# Mutations in an antibody Fv modelled against a Nocardioides sigma-70 region 2 protein

The starting design is an antibody Fv set against the helices and an adjoining loop of an RNA polymerase sigma-70 region 2 domain-containing protein from unclassified Nocardioides. All structures and binding outcomes here are computed predictions, and none is an experimental measurement.

Target sequence: MSTVDASRGAKPDADLLLCLAETAPGPDRVRLERQVVRLHKMMARDIARCYVPLGVEQGRATRLALAALLRAVRTYDHSIRLDFERYATSLIQLELSRSLQSR

Starting design: VH: EVQLVESGGGLVQPGGSLRLSCAASGFPISIFGMHWVRQAPGKGLEWVAGIDTYKGSTYYADSVKGRFTISADTSKNTAYLQMNSLRAEDTAVYYCARSDSWAVGDLPYWGQGTLVTVSS VL: DIQMTQSPSSLSASVGDRVTITCRASQDIGKVYAWYQQKPGKAPKLLISWITPFQSGVPSRFSGSGSGTDFTLTISSLQPEDFATYYCQQSYDYPVTFGQGTKVEIK

A model of the two together, with the target as the first chain:
Amino acid sequence: MSTVDASRGAKPDADLLLCLAETAPGPDRVRLERQVVRLHKMMARDIARCYVPLGVEQGRATRLALAALLRAVRTYDHSIRLDFERYATSLIQLELSRSLQSR
Amino acid sequence: EVQLVESGGGLVQPGGSLRLSCAASGFPISIFGMHWVRQAPGKGLEWVAGIDTYKGSTYYADSVKGRFTISADTSKNTAYLQMNSLRAEDTAVYYCARSDSWAVGDLPYWGQGTLVTVSS
Amino acid sequence: DIQMTQSPSSLSASVGDRVTITCRASQDIGKVYAWYQQKPGKAPKLLISWITPFQSGVPSRFSGSGSGTDFTLTISSLQPEDFATYYCQQSYDYPVTFGQGTKVEIK
């Protein structure tokens, strides 16, 4: 979560990659979306770890966070007016918070 | 269950100070955004301050900047609003609220509110 | 700061009426909005959120729409428990801001 500014110049822009994916042929779209997922897996795992002390089983927390990350990649567009990491964080935390309520 | 209970409101003279507390239960405040929202008698809602307890970042409405300080004590699971240099226009019910995310300020959880009256 | 302007400031309606409340942001906030209901003496209740459009315990007669600068809350068939004040909110940028409120009263 805290590394966005420090790594910005070295890391492909998720907003640009997803903009390109929007108009790409099917296979190219899938490839670009997978790249964005790969770039953000650590962020999703870090958020998930925050919920383990609250009673969400670690494997389940990770799976929920990664599923939410994939949903964020698939639903992202610039009309949301958030950068991708802010958008993805909100979806991941929503999903993890829902899992606490359903136990 | 999630609960937020505000305390510390009361009558105070202009120029005075109060510290409001928001005791949280059912979740650790360390992973959620905590906010204060006030409502003057007969008026609408005004967001006052917010804290991202994960990063420690604080944010304030222009009307209170420099006079109010939001803070959190994770060991007591309590958020605070230190209010200094109080003015008559600060008279309001002060609500504590929690968001589900550090990234957005949607507020699904609210306390009952505590009344602050600033009057000579 | 982003200003949120609601209209109308108040309205009178009967049970069963369709009610529409609008909110305008002073700049493009995309979809980063929310709507709240507040009854006298109570804390506000979140009704509609851009990230969670279906809140638990919120009747389906409430719906929200909009993107950019113009947003609408619709109550499709007003019920007695819906007489309250409604607020829009943006959380796109700090400071978070609310609209001034719309009071829905019994005709």
């Amino acid at each position: 979560m805290s590394t966005v500014d420090a790594s910005r110049g070295a890391k492909p822009d998720a907003d640009l990659l997803l903009c390109l994916a929007e108009t790409a042929p099917g296979p190219d779209r899938v490839r670009l979306e997978r790249q964005v997922v790969r770039l953000h897996k650590m962020m999703a795992r870090d958020i998930a770890r925050c919920y383990v002390p609250l009673g969400v089983e670690q494997g389940r927390a990770t799976r929920l966070a990664l599923a939410a990350l994939l949903r964020a990649v698939r639903t992202y567009d610039h009309s949301i007016r958030l950068d991708f990491e802010r958008y993805a964080t909100s979806l991941i935390q929503l999903e993890l918070s829902r899992s606490l309520q359903s136990r | 269950e999630v609960q937020l209970v505000e305390s510390g409101g009361g009558l105070v003279q202009p120029g005075g100070s109060l510290r409001l507390s928001c005791a949280a239960s059912g979740f650790p405040i360390s992973i959620f955004g905590m906010h204060w929202v006030r409502q003057a008698p007969g008026k609408g809602l005004e967001w006052v301050a917010g804290i991202d307890t994960y990063k420690g970042s604080t944010y304030y409405a222009d009307s209170v900047k420099g006079r109010f300080t939001i803070s959190a004590d994770t060991s007591k699971n309590t958020a605070y609003l230190q209010m200094n240099s109080l003015r008559a226009e600060d008279t309001a019910v002060y609500y504590c609220a929690r968001s589900d995310s550090w990234a957005v300020g949607d507020l699904p959880y609210w306390g009952q509110g505590t009344l602050v009256t600033v009057s000579s | 700061d982003i200003q949120m302007t609601q209209s109308p400031s108040s309205l009178s309606a009967s049970v069963g009426d369709r009610v529409t409340i609008t909110c305008r942001a002073s700049q493009d906030i995309g979809k980063v909005y929310a709507w709240y209901q507040q009854k006298p003496g109570k804390a506000p209740k979140l009704l509609i959120s851009w990230i969670t459009p279906f809140q638990s315990g919120v009747p389906s007669r409430f719906s929200g729409s909009g993107s950019g600068t113009d947003f609408t809350l619709t109550i499709s068939s007003l019920q007695p428990e819906d007489f309250a004040t409604y607020y829009c909110q943006q959380s796109y940028d700090y400071p978070v801001t609310f609209g001034q409120g719309t009071k829905v009263e019994i005709k």

Numbering is sequential along each chain. Heavy-chain CDR-H3 lies across target Arg86, Thr89, Ser90 and Gln93, while CDR-H1 covers target Cys50, Tyr51 and Leu54. The light-chain loops meet target Ile80 to Leu82, Arg86, Tyr87 and Leu94. Each mutant is made from, and compared with, the best design so far.

(1) Light-chain Tyr92→Arg replaces a CDR-L3 ring that rests on target Arg81, at a position whose backbone hydrogen-bonds to target Arg86. The mutant is predicted to bind more tightly and is carried forward. Arginine keeps these contacts and adds a hydrogen bond to the Arg81 backbone, which probably outweighs the cost of bringing positive charges together.

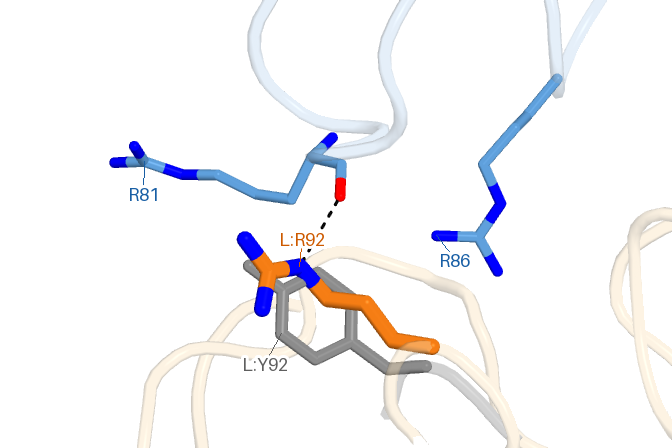
Light-chain Tyr92→Arg beside target Arg81 and Arg86, with the old side chain gray, the new one orange and target residues blue. Throughout, dashed lines are the polar contacts of just the one model drawn; some don't hold up in repeat predictions, and the text doesn't count them.

(2) Heavy-chain Tyr109→Asp/light-chain Val32→Met changes a hydrogen-bond partner of target Gln101 and a residue lying against target Leu82. The pair is expected to reduce affinity and is dropped. Methionine still meets Leu82, but aspartate finds no stable partner and the pose shifts. Either the lost bond or the bulkier methionine could be responsible.

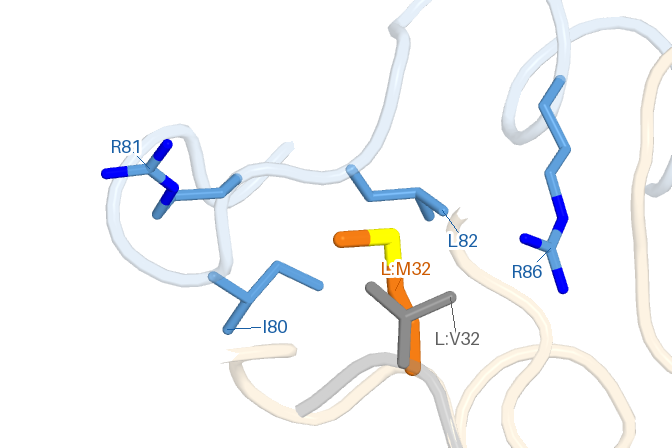
Light-chain Val32→Met near target Ile80, Arg81, Leu82 and Arg86, with the old binder laid onto the new pose.

(3) Heavy-chain Ser101→Ala removes the hydroxyl from a CDR-H3 residue that touches target Ser90 and hydrogen-bonds to target Gln93. Predicted binding is about the same, and serine stays. Alanine retains only the Ser90 contact, suggesting that the Gln93 bond is dispensable in this design.

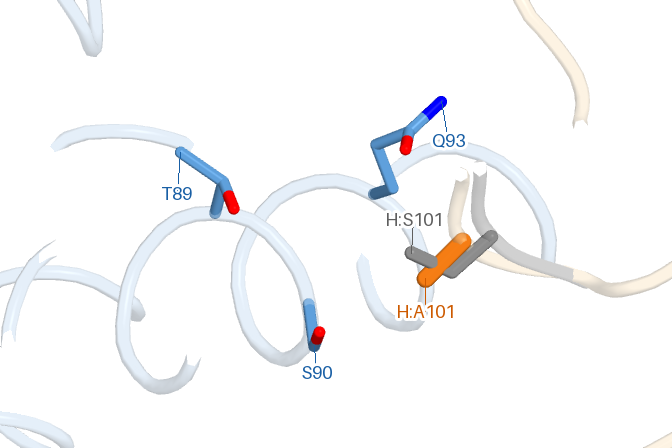
Heavy-chain Ser101→Ala with target Thr89, Ser90 and Gln93.

(4) Light-chain Ile51→Val shortens a CDR-L2 side chain that now sits against target Ser90 and Leu91. It is expected neither to help nor to hurt, and is not kept. Valine only grazes target Ser90 and Leu94, so slightly looser packing appears tolerable.

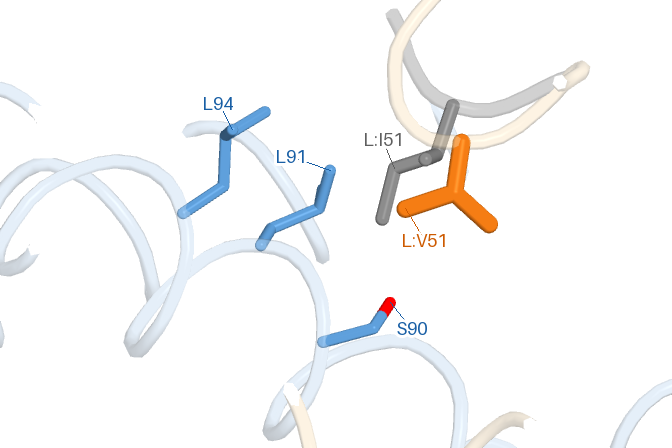
Light-chain Ile51→Val with target Ser90, Leu91 and Leu94.

(5) Heavy-chain Val104→Thr/light-chain Thr52→Ala alters a residue skimming target Leu82 and Ser90 and another resting on target Leu94. The combination is expected to enhance affinity and becomes the best design so far. The new threonine brushes Ser90, alanine keeps the Leu94 contact, and light-chain Lys31 gains packing against target Ile80. A small nonpolar group may suit the leucine better, but neither mutation is tested alone.

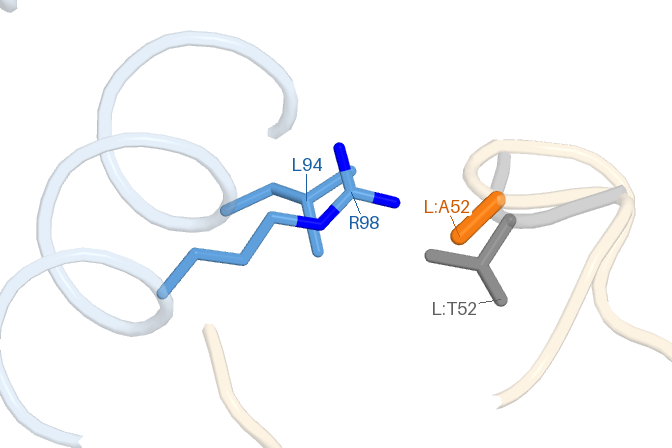
Light-chain Thr52→Ala with target Leu94 and Arg98.

(6) Light-chain Ser91→Thr adds a methyl group where the CDR-L3 backbone hydrogen-bonds to target Arg86. Predicted affinity is essentially unchanged, so serine remains. Threonine makes only glancing contact with Arg86, whose other bonds to the binder's backbone may compensate.

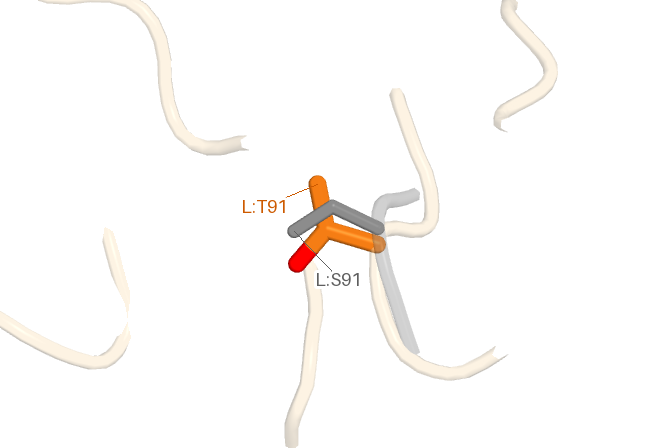
Light-chain Ser91→Thr, with no target residue close enough to be drawn.

(7) Heavy-chain Asp52→Gln/light-chain Ala52→Glu/light-chain Arg92→Tyr changes, respectively, a residue without a steady target contact, one on target Leu94 and one bonded to target Arg81 and Arg86. This mutant is predicted to bind more weakly and is discarded. Glutamine stays unengaged, glutamate gains a salt bridge to target Arg98, and tyrosine loses the bond to the Arg81 backbone. Reversing the mutation of mutant 1 probably contributes, and the new salt bridge does not rescue the combination.

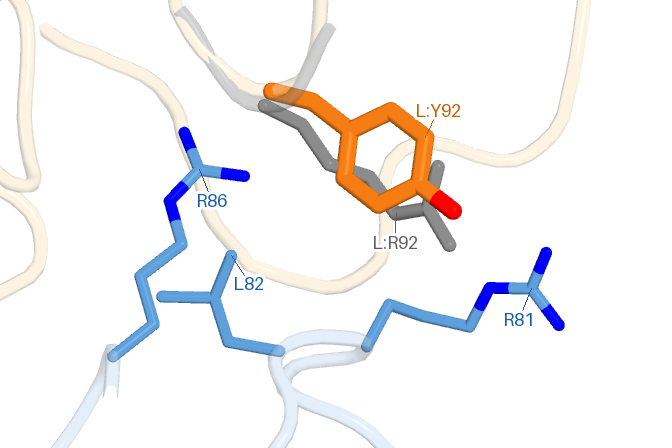
Light-chain Arg92→Tyr with target Arg81, Leu82 and Arg86.

(8) In heavy-chain Ile31→Glu/Phe32→Tyr/Asp100→His, the original isoleucine covers target Cys50 and Tyr51. The phenylalanine grazes target Tyr51 and Ser97, and the aspartate grazes target Gln93, Leu94 and Ser97. The set is expected to reduce affinity sharply and is rejected. Tyrosine bonds to Ser97 and histidine meets Leu94, but glutamate loses the Tyr51 packing. Placing a charge on that nonpolar patch is a plausible cause, though it is not isolated.

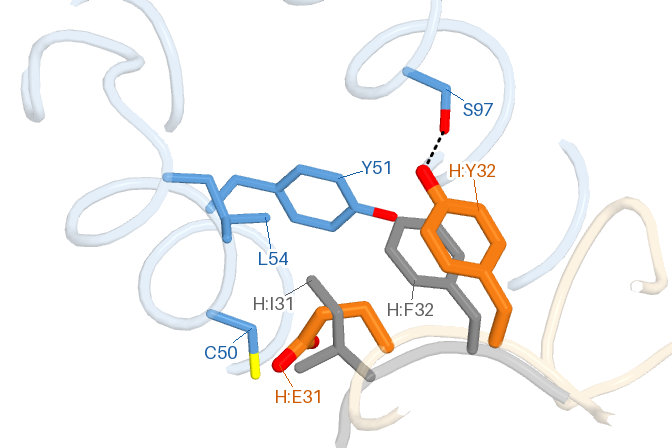
Heavy-chain Ile31→Glu/Phe32→Tyr with target Cys50, Tyr51, Leu54 and Ser97.

(9) Heavy-chain Ser101→Ala, now made in mutant 5, again removes the hydroxyl bonded to target Gln93. Here it is expected to hurt, and serine is retained. Alanine touches target Ser90 and Gln93 without a hydrogen bond, and light-chain Ala52 loses contact with target Leu94. The contrast with mutant 3 suggests that the cost depends on the surrounding residues.

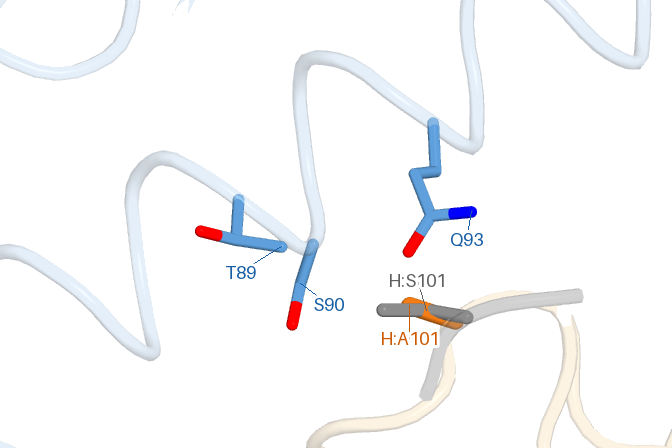
Heavy-chain Ser101→Ala beside target Thr89, Ser90 and Gln93.

(10) Heavy-chain Phe32→Tyr adds a hydroxyl to the CDR-H1 ring that skims target Tyr51 and Ser97. The mutant is predicted to bind about as tightly as before and is not adopted. Tyrosine hydrogen-bonds to both residues and leans on Tyr51, gains that may only repay the cost of taking its hydroxyl out of water.

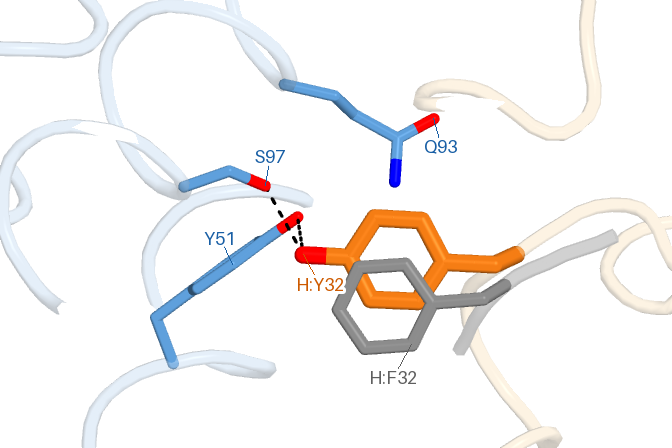
Heavy-chain Phe32→Tyr with target Tyr51, Gln93 and Ser97.

(11) Heavy-chain Ser101→Arg/light-chain Gly30→Ala enlarges the serine bonded to target Gln93 and a glycine lightly touching target Ser79 to Arg81. Much weaker binding is predicted, and the pair is dropped. The complex cannot be modelled reliably, so its contacts are unknown. Arginine may be too large to fit against the helix, although losing glycine's flexibility could also matter.

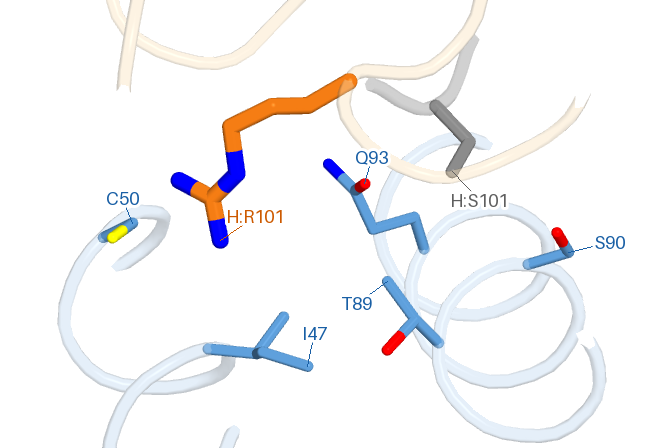
Heavy-chain Ser101→Arg, laid onto the earlier design's pose, near target Ile47, Cys50, Thr89, Ser90 and Gln93.

(12) Heavy-chain Ser101→Ala/light-chain Ile51→Ala changes the same partner of target Gln93 and an isoleucine lying on target Tyr87, Ser90 and Leu91. Together they are expected to hurt greatly, and neither is kept. Heavy-chain Ala101 touches Gln93 without bonding, while light-chain Ala51 merely brushes target Leu94. The drop exceeds that of mutant 9, suggesting that alanine removes too much nonpolar bulk where valine is tolerated.

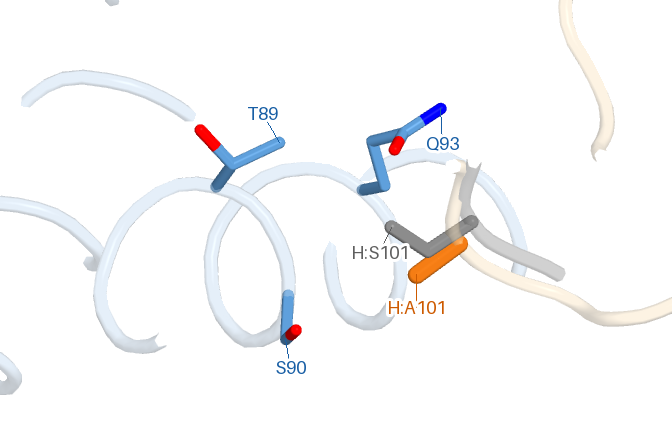
Heavy-chain Ser101→Ala near target Thr89, Ser90 and Gln93.

(13) Heavy-chain Tyr54→Ser/light-chain Asp28→Phe/light-chain Arg92→Asn replaces a ring on target Cys50 and the residues that hold target Arg81 by a salt bridge and a bond to its backbone. The mutant is predicted to bind far more weakly and is set aside. Serine leaves Cys50, and both polar links disappear, although phenylalanine and asparagine still touch Arg81 and the phenylalanine backbone bonds to it. Light-chain Lys31 also loses its backbone bond to target Ile80. A looser hold on this target segment probably explains part of the loss.

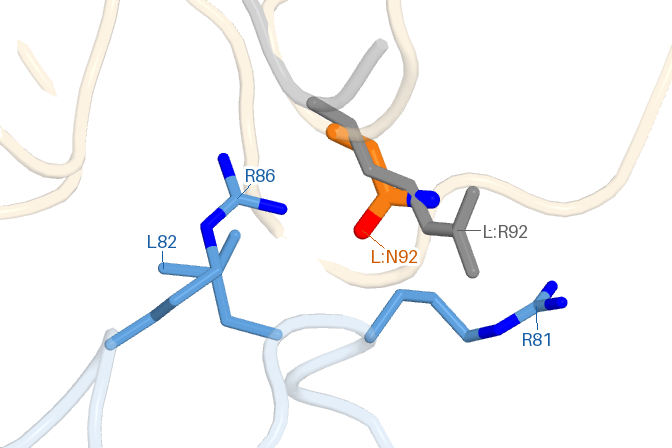
Light-chain Arg92→Asn with target Arg81, Leu82 and Arg86.

(14) Heavy-chain Phe32→Tyr/heavy-chain Asp100→Ile/light-chain Trp50→Leu changes two residues at the edge of contact around target Ser97, plus a tryptophan spanning target Ile80, Leu82 and Tyr87. The set is expected to enhance affinity and becomes the best design so far. Tyrosine bonds to target Tyr51 and Ser97, isoleucine settles on target Leu94, and leucine keeps only Tyr87. Heavy-chain Ser101 switches its hydrogen bond from target Gln93 to Ser90, and light-chain Ser67 bonds to the backbone of target Ser79. Since the tyrosine alone is neutral, nonpolar packing on Leu94 or the smaller leucine may contribute, but their effects cannot be separated.

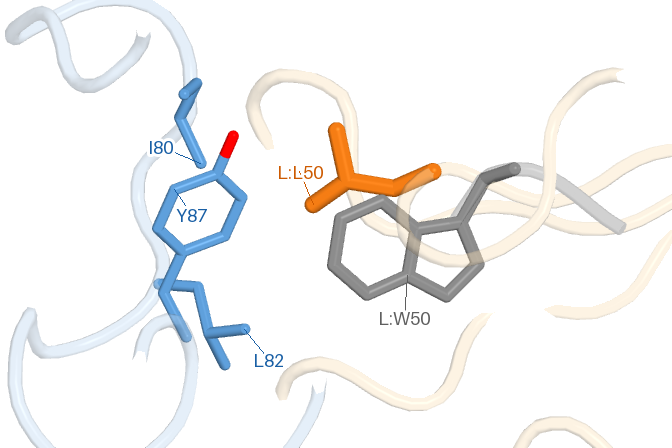
Light-chain Trp50→Leu with target Ile80, Leu82 and Tyr87.

(15) Heavy-chain Pro28→Ser/heavy-chain Ser30→Arg/light-chain Ser91→Thr alters a proline on target Leu54, a serine with no lasting target contact and a serine whose backbone bonds to target Arg86. Weaker binding is predicted, so mutant 14 stands. The new serine still meets Leu54, arginine grazes target Cys50, and threonine loses the Arg86 bond. Because that threonine is neutral in mutant 6, the CDR-H1 changes are likelier causes, perhaps through loss of proline's rigidity.

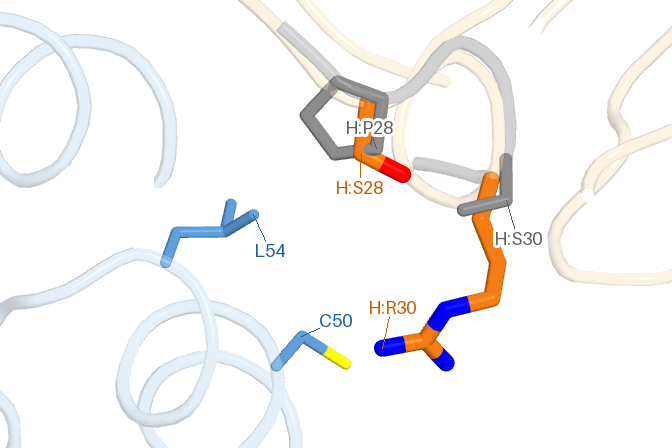
Heavy-chain Pro28→Ser/Ser30→Arg with target Cys50 and Leu54.

(16) Heavy-chain Ser101→Thr/light-chain Asp28→Tyr/light-chain Leu50→Ile changes the respective partners of target Ser90, Arg81 and Tyr87. The combination is expected to reduce affinity severely and is discarded. Threonine preserves the serine's contacts, but tyrosine touches Arg81 without a salt bridge and isoleucine loses Tyr87. The light-chain losses seem the likelier explanation, consistent with mutant 13, which also lacks that salt bridge.

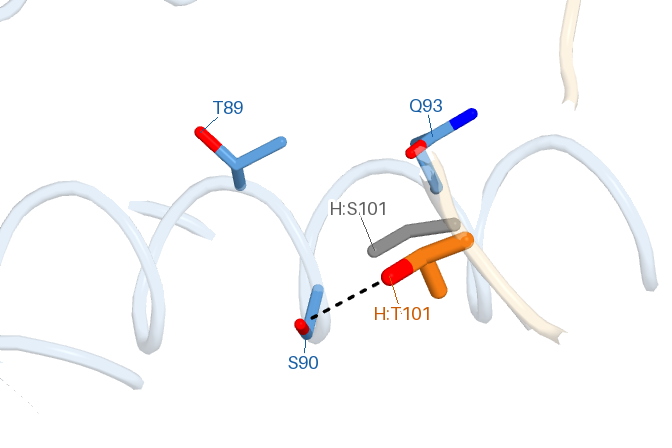
Heavy-chain Ser101→Thr with target Thr89, Ser90 and Gln93.

(17) Heavy-chain Ser101→Met lengthens the side chain that bonds to target Ser90 and touches target Gln93. The mutant is predicted to bind far more weakly and is not kept. No dependable binding geometry emerges. As with arginine in mutant 11, a long side chain probably lacks room here, and this time the mutation acts alone.

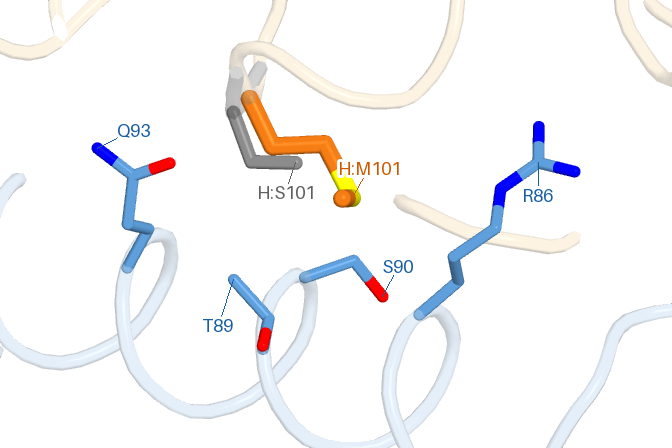
Heavy-chain Ser101→Met with target Arg86, Thr89, Ser90 and Gln93.

(18) Heavy-chain Tyr109→Phe/light-chain Lys31→Arg changes the tyrosine bonded to target Gln101 and a lysine lying along target Ser79 and Ile80. Predicted affinity hardly moves, and neither mutation is adopted. Phenylalanine only skims Gln101, while arginine keeps the backbone pairing with Ile80 and extends it to Ser79. The effects may both be small, or they may cancel.

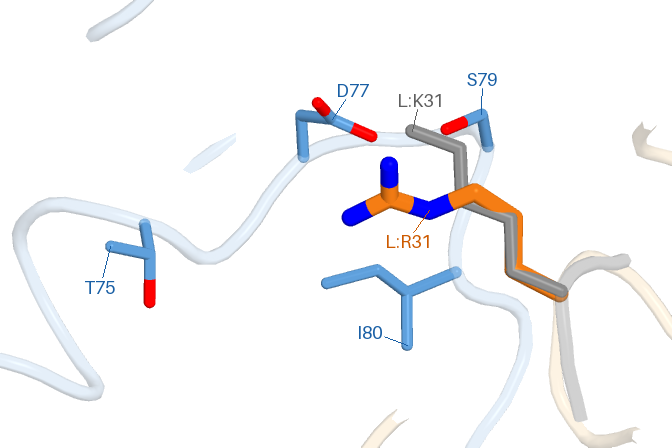
Light-chain Lys31→Arg with target Thr75, Asp77, Ser79 and Ile80.

The best design overall is mutant 14, which has a confidently modelled interface and is predicted to bind far more tightly than the start. It carries heavy-chain Phe32→Tyr/Asp100→Ile/Val104→Thr and light-chain Trp50→Leu/Thr52→Ala/Tyr92→Arg.

Final design: VH: EVQLVESGGGLVQPGGSLRLSCAASGFPISIYGMHWVRQAPGKGLEWVAGIDTYKGSTYYADSVKGRFTISADTSKNTAYLQMNSLRAEDTAVYYCARSISWATGDLPYWGQGTLVTVSS VL: DIQMTQSPSSLSASVGDRVTITCRASQDIGKVYAWYQQKPGKAPKLLISLIAPFQSGVPSRFSGSGSGTDFTLTISSLQPEDFATYYCQQSRDYPVTFGQGTKVEIK

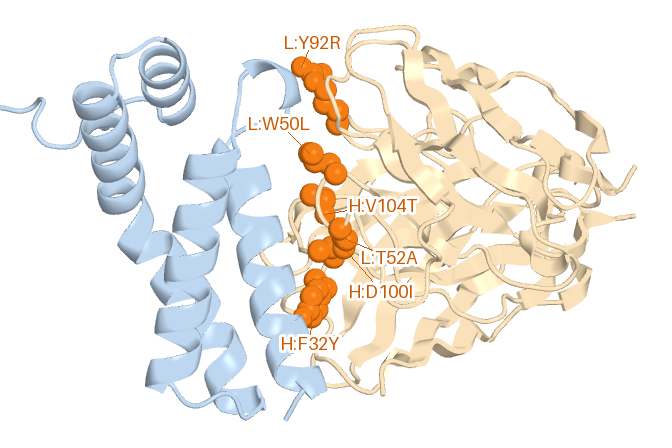
The final complex, with the target pale blue, the binder pale orange and side chains that differ from the start as orange spheres.

The predictions favor a CDR-H3 held close to the target helix, with a small residue, preferably serine, at heavy-chain 101 and the backbones of heavy-chain Trp102 and Ala103 bonded to target Gln93 and Arg86. Around this center they favor nonpolar side chains: heavy-chain Pro28 and Ile31 over target Cys50, Tyr51 and Leu54, heavy-chain Ile100 on target Leu94, and light-chain Leu50 and Ile51 on target Tyr87. Target Arg81 appears best served by an acid at light-chain 28 and an arginine at light-chain 92 that reaches its backbone.

The predictions most clearly disfavor long side chains at heavy-chain 101. On the less certain evidence of combined mutations, they also disfavor an acid at heavy-chain 31, alanine at light-chain 51 and aromatic rings at light-chain 28. An added hydrogen bond or salt bridge does not by itself ensure tighter predicted binding.